The site on this acyl carrier protein from Roseobacteraceae sets nonpolar side chains among carboxylates, so a binder must cover a greasy surface without stranding the charges around it. All structures and binding outcomes here come from computational prediction, not measurement.

Target sequence: MMEKRVKEWMISYIASVLDCEAETIEADATFDILGLDSVEAVIMAGLMEEEFRVAIDPLELYENPSIAAFAAHFVKQHAQTGSEAGTPA

Starting binder: SSRRERFLRFRRRFREALEALLRDEEIDPELREIARRALDIISSAEDLDDFRRRFDELADEYLRRNGLEPSNPEKYYFLFLLMSLGRRRAQ

Backbone model:
Amino acid sequence: MMEKRVKEWMISYIASVLDCEAETIEADATFDILGLDSVEAVIMAGLMEEEFRVAIDPLELYENPSIAAFAAHFVKQHAQTGSEAGTPA
Amino acid sequence: SSRRERFLRFRRRFREALEALLRDEEIDPELREIARRALDIISSAEDLDDFRRRFDELADEYLRRNGLEPSNPEKYYFLFLLMSLGRRRAQ
């Protein structure tokens, strides 16, 4: 649930930044291969902090440099449960 | 939401990170030089494209001085590292 939500958010955002169709975004391609440069990646991380109410260290993007890798990492690092609600708060 | 608004948000955040890093009197002299030059670039950049071009030149110079060939993954690390180090010090 959460991993899919994160992936869909990132696909939608990146498609908007690159002015392309969401269907063309390959989730396993690295951000640089997709054409998302480091500045836009930092901006994306900041927006994800606001959307998902978590703190993101920019180095997490370097260590997990694709939509699929980052979404999996994000859930493991920042999610509390397999449901929609986080516990404990 | 525009390209300009994204650039200005990034500029504010990157400047804050770099200023926090530069306030630390104990950072390595090479890191201090790089942070100061990055701060000059982001402070004077007209837009995102101007910043990218000038920052890429700084990243290339740094990598070559340290015996590394410039590459896209290494330049990604360079920006992310500066942001991370600065944000940690801004806490």

The binder engages the target through helices 1, 3 and 4. Each variant is made from the incumbent, the best design so far, and compared with it.

Variant 1 combines Y77F, L79F and R88N in helix 4, where Tyr77 touches target Leu59 and Tyr62, Leu79 meets target Ser38, Val39 and Val42, and Arg88 pairs with target Asp57. So edited, the binder is predicted to bind less strongly. Phe79 keeps the same partners, but Phe77 loses target Leu59 and Asn88 cannot form the salt bridge; either loss may contribute.

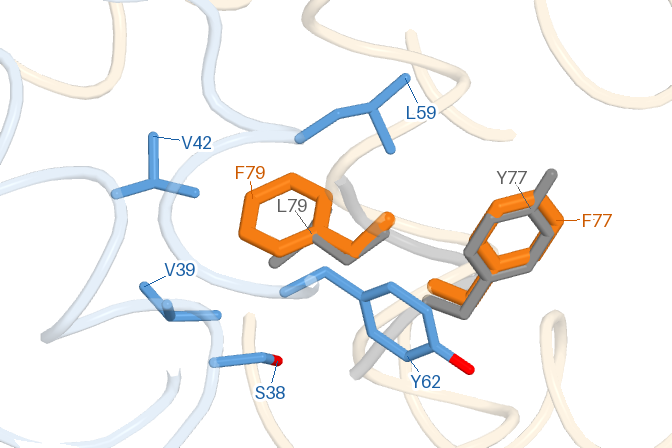
L79F and Y77F near target Val39, Val42, Leu59 and Tyr62, with old side chains gray, new ones orange and target residues blue. The close-ups each come from a single predicted structure, whose polar contacts are dashed; the description keeps to bonds found in a majority of the models.

Variant 2 carries R13Y and F80D. Arg13, in helix 1, rests on target Gly46, while Phe80, in helix 4, lies among target Ser38, Ala41, Val42, Pro58, Leu61 and Tyr62. The predicted effect on binding is negative. Tyr13 reaches target Val42, and Asp80 touches only target Pro58 and Leu59. A short carboxylate probably suits this largely nonpolar pocket poorly.

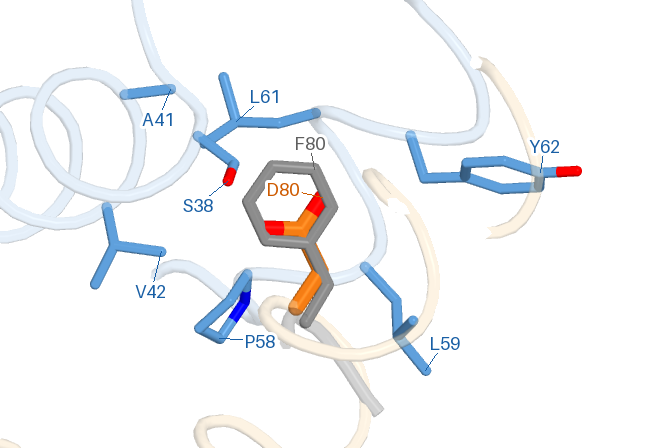
F80D near target Ala41, Val42, Pro58 and Tyr62.

Variant 3 introduces R6Y, L48M and F51M. Arg6 of helix 1 pairs with target Glu40 and touches Ile43; Leu48 and Phe51 of helix 3 cover target Val39. Modelling places it below the incumbent. The pose shifts, taking Tyr6 to target Tyr13, Ser16 and Leu47 and both methionines to target Ile43. Binder Phe10 leaves target Val39 and Val42, plausibly a costly exchange.

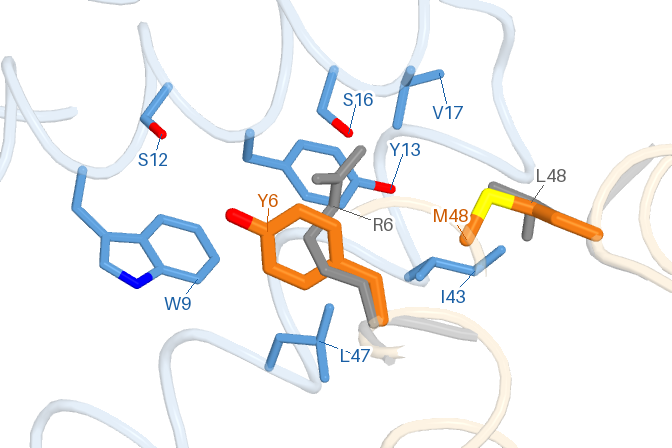
R6Y and L48M near target Tyr13, Ser16, Ile43 and Leu47, with the old binder laid onto the new pose.

Variant 4 joins R6Y, F10L, R13K and L48V, replacing side chains that together cover target Val39, Glu40, Val42, Ile43 and Gly46. With these edits, much weaker binding is expected. Tyr6 gives up its salt bridge, Leu10 misses target Val39, and Lys13 has no stable partner, though Val48 keeps its contact. Helix 1 may fit less snugly without the phenyl ring.

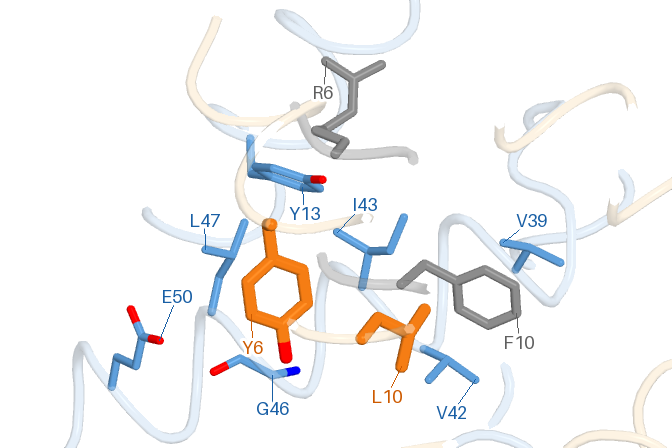
R6Y and F10L near target Val39, Val42, Ile43 and Leu47.

Variant 5 makes Y77M, L81M and S84H in helix 4. All three original residues meet target Leu59, Leu81 only marginally; Tyr77 also touches target Tyr62, and Ser84 hydrogen-bonds to target Asp57. The computed effect is strongly negative. Met77 retains both partners, but Met81 and His84 make no lasting contact. Histidine may be too bulky to replace serine's close hydrogen bond.

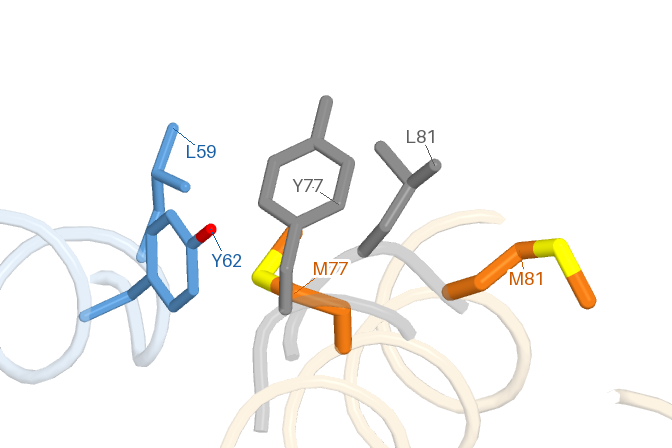
Y77M and L81M near target Leu59 and Tyr62.

Variant 6 pairs Y76Q with F80Y. Tyr76, in helix 4, touches target Asp32, Asp37 and Ser38 and hydrogen-bonds to the Leu36 backbone, while Phe80 fills the pocket. The prediction puts it above the incumbent, and both edits are carried forward. Gln76 touches only target Ser38, whereas Tyr80 keeps every pocket contact and adds target Leu59. The longer aromatic may fill the space better, although neither edit is tested alone.

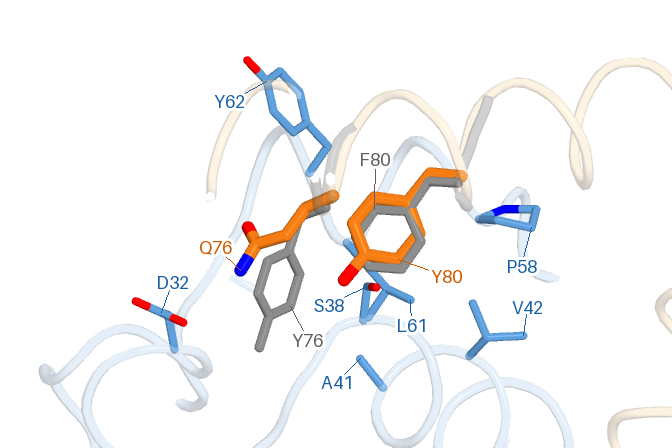
F80Y and Y76Q near target Asp32, Ser38, Pro58 and Tyr62.

Variant 7 comprises R9K, F10Y, P73L and R88Y. Arg9 meets target Leu47 and Glu50, Phe10 covers target Val39, Val42 and Ile43, Pro73 grazes target Tyr62, and Arg88 pairs with target Asp57. This binder is predicted to bind far less strongly. Lys9 keeps only the salt bridge, Leu73 settles against target Tyr62, and Tyr88 disengages. Tyr10 retains its partners, but its hydroxyl may be unwelcome among them.

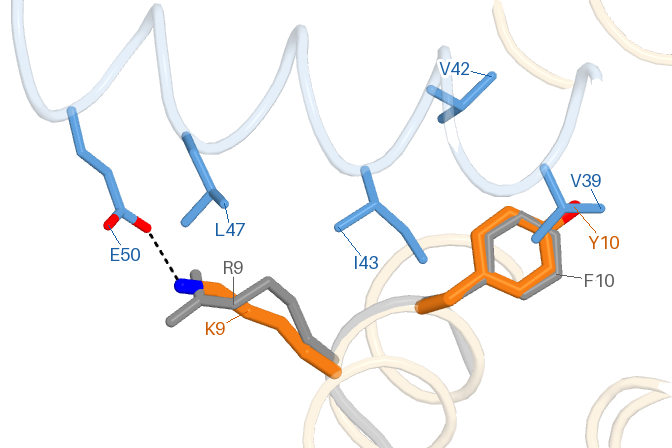
F10Y and R9K near target Val39, Ile43, Leu47 and Glu50.

Variant 8 applies F10S, L48N, N72H and Y80V. Phe10 and Tyr80 occupy their nonpolar sites, Leu48 now touches target Ile43, and Asn72 hydrogen-bonds to target Asp32. The modelled effect is sharply negative. Ser10 and Val80 shed most of their contacts and His72 detaches. A new hydrogen bond from Asn48 to target Glu40 seemingly cannot repay the loss of both rings.

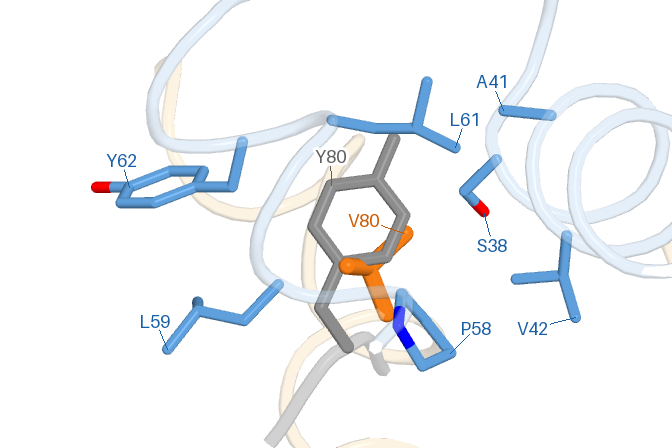
Y80V near target Val42, Pro58, Leu59 and Tyr62.

Variant 9 contains R9L, L79T, R87Q and R88L. The arginines pair with target Glu50, Glu49 and Asp57 respectively, and Leu79 touches target Ser38, Val39 and Val42. It is computed to be about level with the incumbent, which stays. All three salt bridges vanish, while Leu9 keeps target Leu47, Thr79 hydrogen-bonds to target Ser38, and Gln87 to the target's Ile56 backbone. These bridges may be worth little, or the new bonds may compensate.

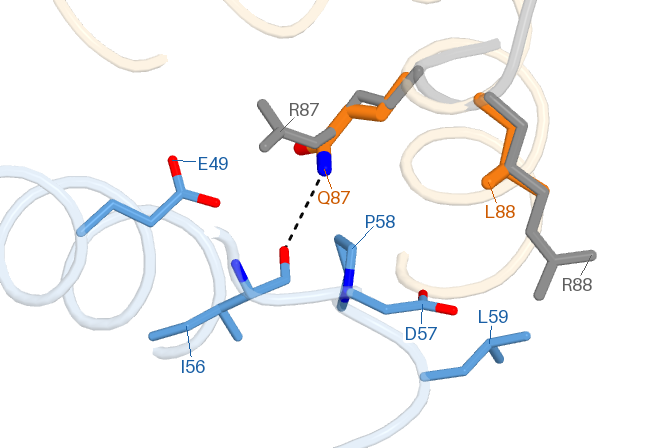
R87Q and R88L near target Glu49, Ile56 and Asp57.

Variant 10 brings R9A, R13N and Y80M. Arg9 meets target Leu47 and Glu50, Arg13 now pairs with target Glu49 and Glu50, and Tyr80 holds the pocket. These changes are expected to weaken binding. Ala9 and Asn13 lose touch with the target, and Met80 misses target Ala41 and Leu59. Thinner packing on both helices is a plausible cause.

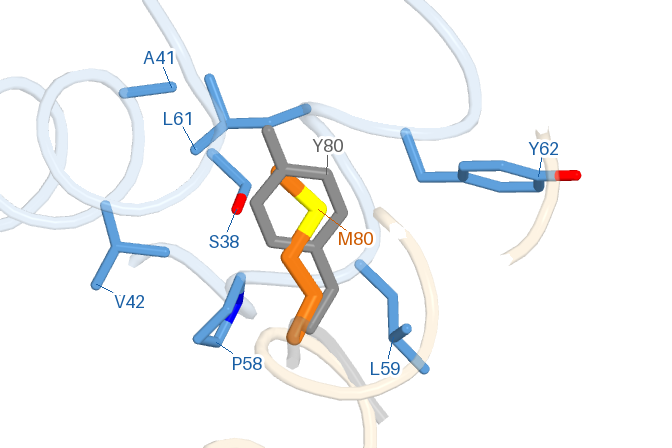
Y80M near target Ala41, Val42, Leu59 and Tyr62.

Variant 11 combines F10M, R52A, L79Q and Y80A. Phe10, Leu79 and Tyr80 converge on target Val42, while Arg52 of helix 3 pairs with target Asp37 and Glu40. The predicted effect is severely negative. No reliable binding geometry emerges, so new contacts cannot be assigned; too much of the nonpolar core has probably gone at once.

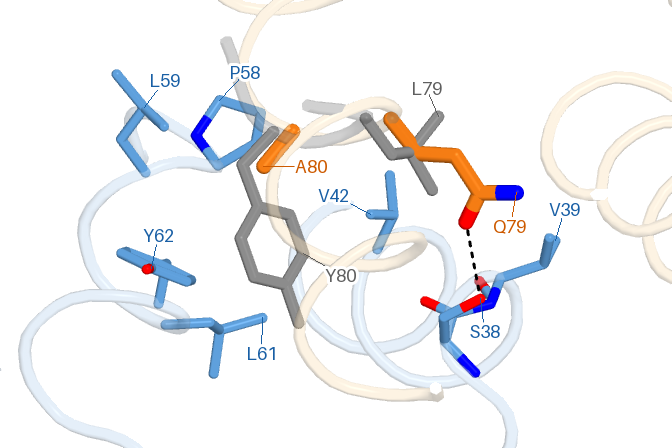
Y80A and L79Q near target Ser38, Val39, Val42 and Pro58.

Variant 12 makes A38L, E74Y and Y80F. Of the original residues, only Tyr80, in the pocket, contacts the target consistently. Modelling ranks it below the incumbent. Leu38 and Tyr74 remain off the interface, and Phe80 loses target Leu59. This supports a preference for tyrosine at 80, though the other edits could act through the fold.

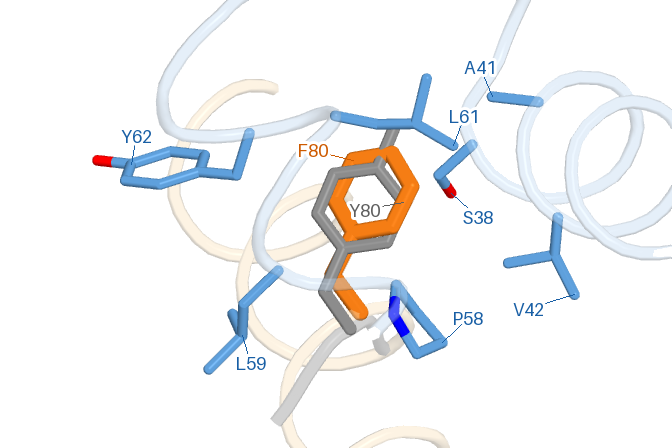
Y80F near target Pro58, Leu59, Leu61 and Tyr62.

Variant 13 alters helix 4 with Q76L, L79I, Y80L and L81Q. Gln76 touches target Ser38, Leu79 adds target Val39 and Val42, Tyr80 spans the pocket, and Leu81 brushes target Leu59. The edited binder is predicted to bind much less strongly. Among these positions only Leu80 changes partners, losing target Ser38, Ala41 and Leu59, which suggests that hydrophobicity without a ring's reach is insufficient.

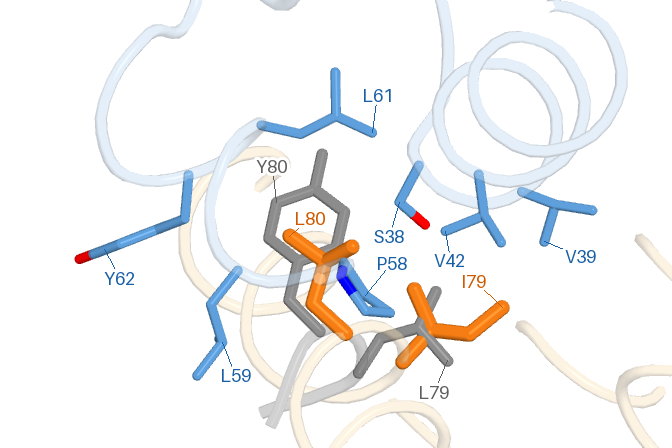
Y80L and L79I near target Ser38, Val39, Val42 and Leu59.

Variant 14 introduces R13Y, E16Y and E69P. Arg13 pairs with target Glu49 and Glu50; Glu16 in helix 1 and Glu69 in a loop have no regular partners. The computed effect is positive, and all three edits are kept. Tyr13 lies against target Gly46, whose lack of a side chain may leave room for a ring. Tyr16 and Pro69 make no contact, but removing two glutamates could ease repulsion from the acidic target. R13Y also appears in variant 2, where F80D may mask any benefit.

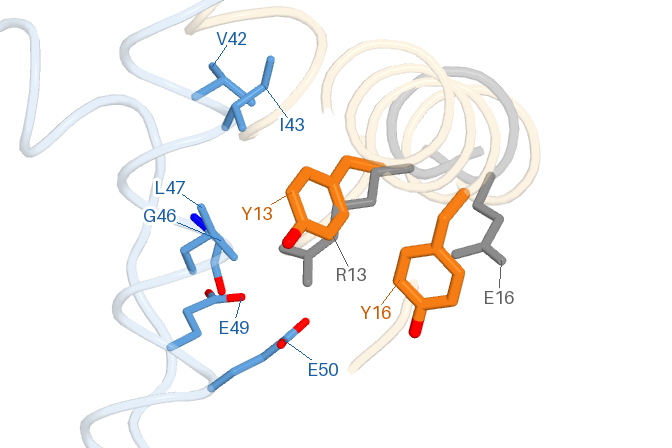
R13Y and E16Y near target Gly46, Glu49 and Glu50.

Variant 15 carries R52K, N72K, Y80R and R88I. Arg52 pairs with target Asp37 and Glu40, Asn72 bonds to target Asp32, Tyr80 fills the pocket, and Arg88 pairs with target Asp57. The prediction falls far below the incumbent. Lys52 preserves both bridges and Lys72 forms one with target Asp32, but Ile88 disengages and Arg80 loses target Ala41, Val42 and Leu61. Positive charge appears to serve the pocket poorly too.

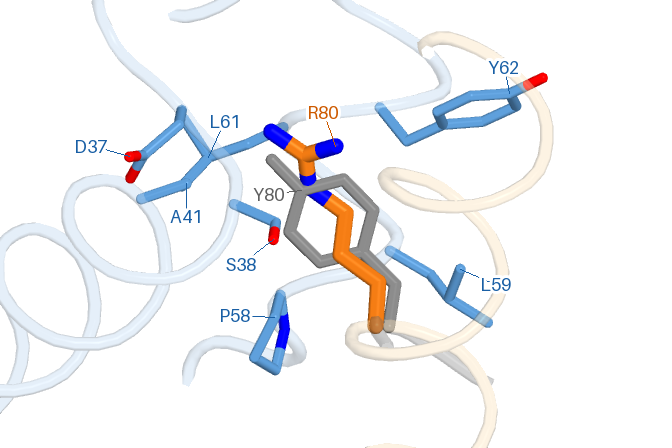
Y80R near target Ser38, Ala41, Pro58 and Leu61.

Variant 16 consists of S1M, A17L, E57P and M83A. Only Met83, in helix 4, has steady partners, target Val42 and Pro58. With these edits, binding is predicted to strengthen, and the variant becomes the incumbent. Ala83 keeps both contacts, while terminal Met1 reaches target Leu47 and hydrogen-bonds through its backbone to target Ser16. Leu17 and Pro57 stay off the interface, and Tyr80 loses target Val42. An extended interface or a closer seat for helix 4 could explain the gain, but the edits are not separated.

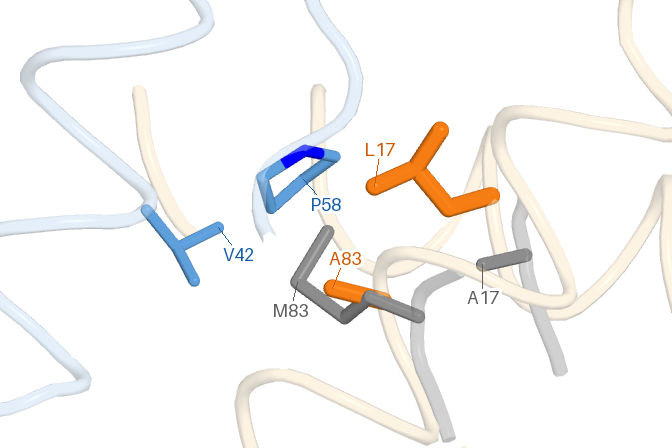
M83A and A17L, shown with target Val42 and Pro58.

Variant 17 applies F10Y, L79S, Y80M and R87L. Phe10 and Leu79 share target Val39, Tyr80 occupies the pocket, and Arg87 meets target Glu49, Ala55 and Pro58. The modelled effect is strongly negative. The binder finds no dependable placement, so contacts offer no explanation, though both core aromatics are again altered together.

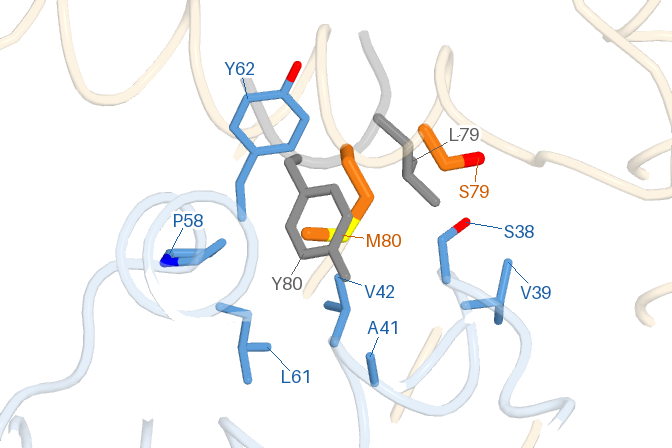
Y80M and L79S near target Ser38, Val39, Pro58 and Tyr62.

The best design overall is variant 16, which accumulates Y76Q, F80Y, R13Y, E16Y, E69P, S1M, A17L, E57P and M83A. It is predicted to bind far better than the starting binder, with a confidently modelled interface.

Final binder: MSRRERFLRFRRYFRYLLEALLRDEEIDPELREIARRALDIISSAEDLDDFRRRFDPLADEYLRRNGLPPSNPEKQYFLYLLASLGRRRAQ

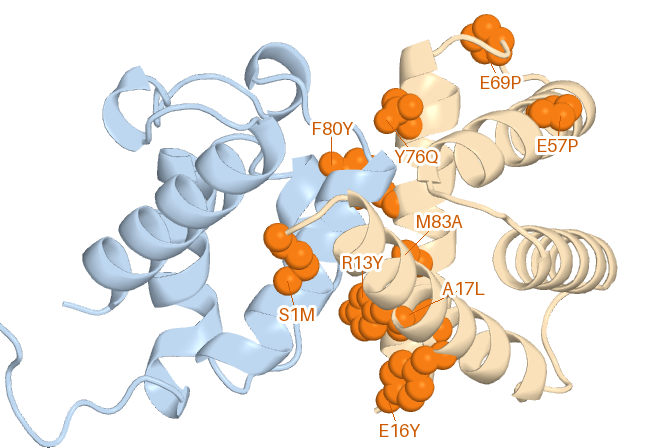
The final complex, with the target pale blue, the binder pale orange and side chains that differ from the start as orange spheres.

For this target, the predictions favor two aromatic anchors: binder Phe10 over target Val39, Val42 and Ile43, and binder Tyr80 among target Ser38, Ala41, Pro58, Leu61 and Tyr62. Around them, the preferred design places Tyr13 over target Gly46, Met1 on target Leu47, Tyr77 on target Leu59 and Tyr62, Gln76 at target Ser38, and small side chains at 83 and 84, with Ser84 bonding to target Asp57. Binder Arg6 and Arg52 pair with target Glu40, and Arg52 also with Asp37, whereas the salt bridges from 9, 87 and 88 appear replaceable. Because edits come in groups, each preference is an inference. The changes most consistently disfavored are replacing Phe10, even with tyrosine, and putting a small, aliphatic or charged side chain at 80.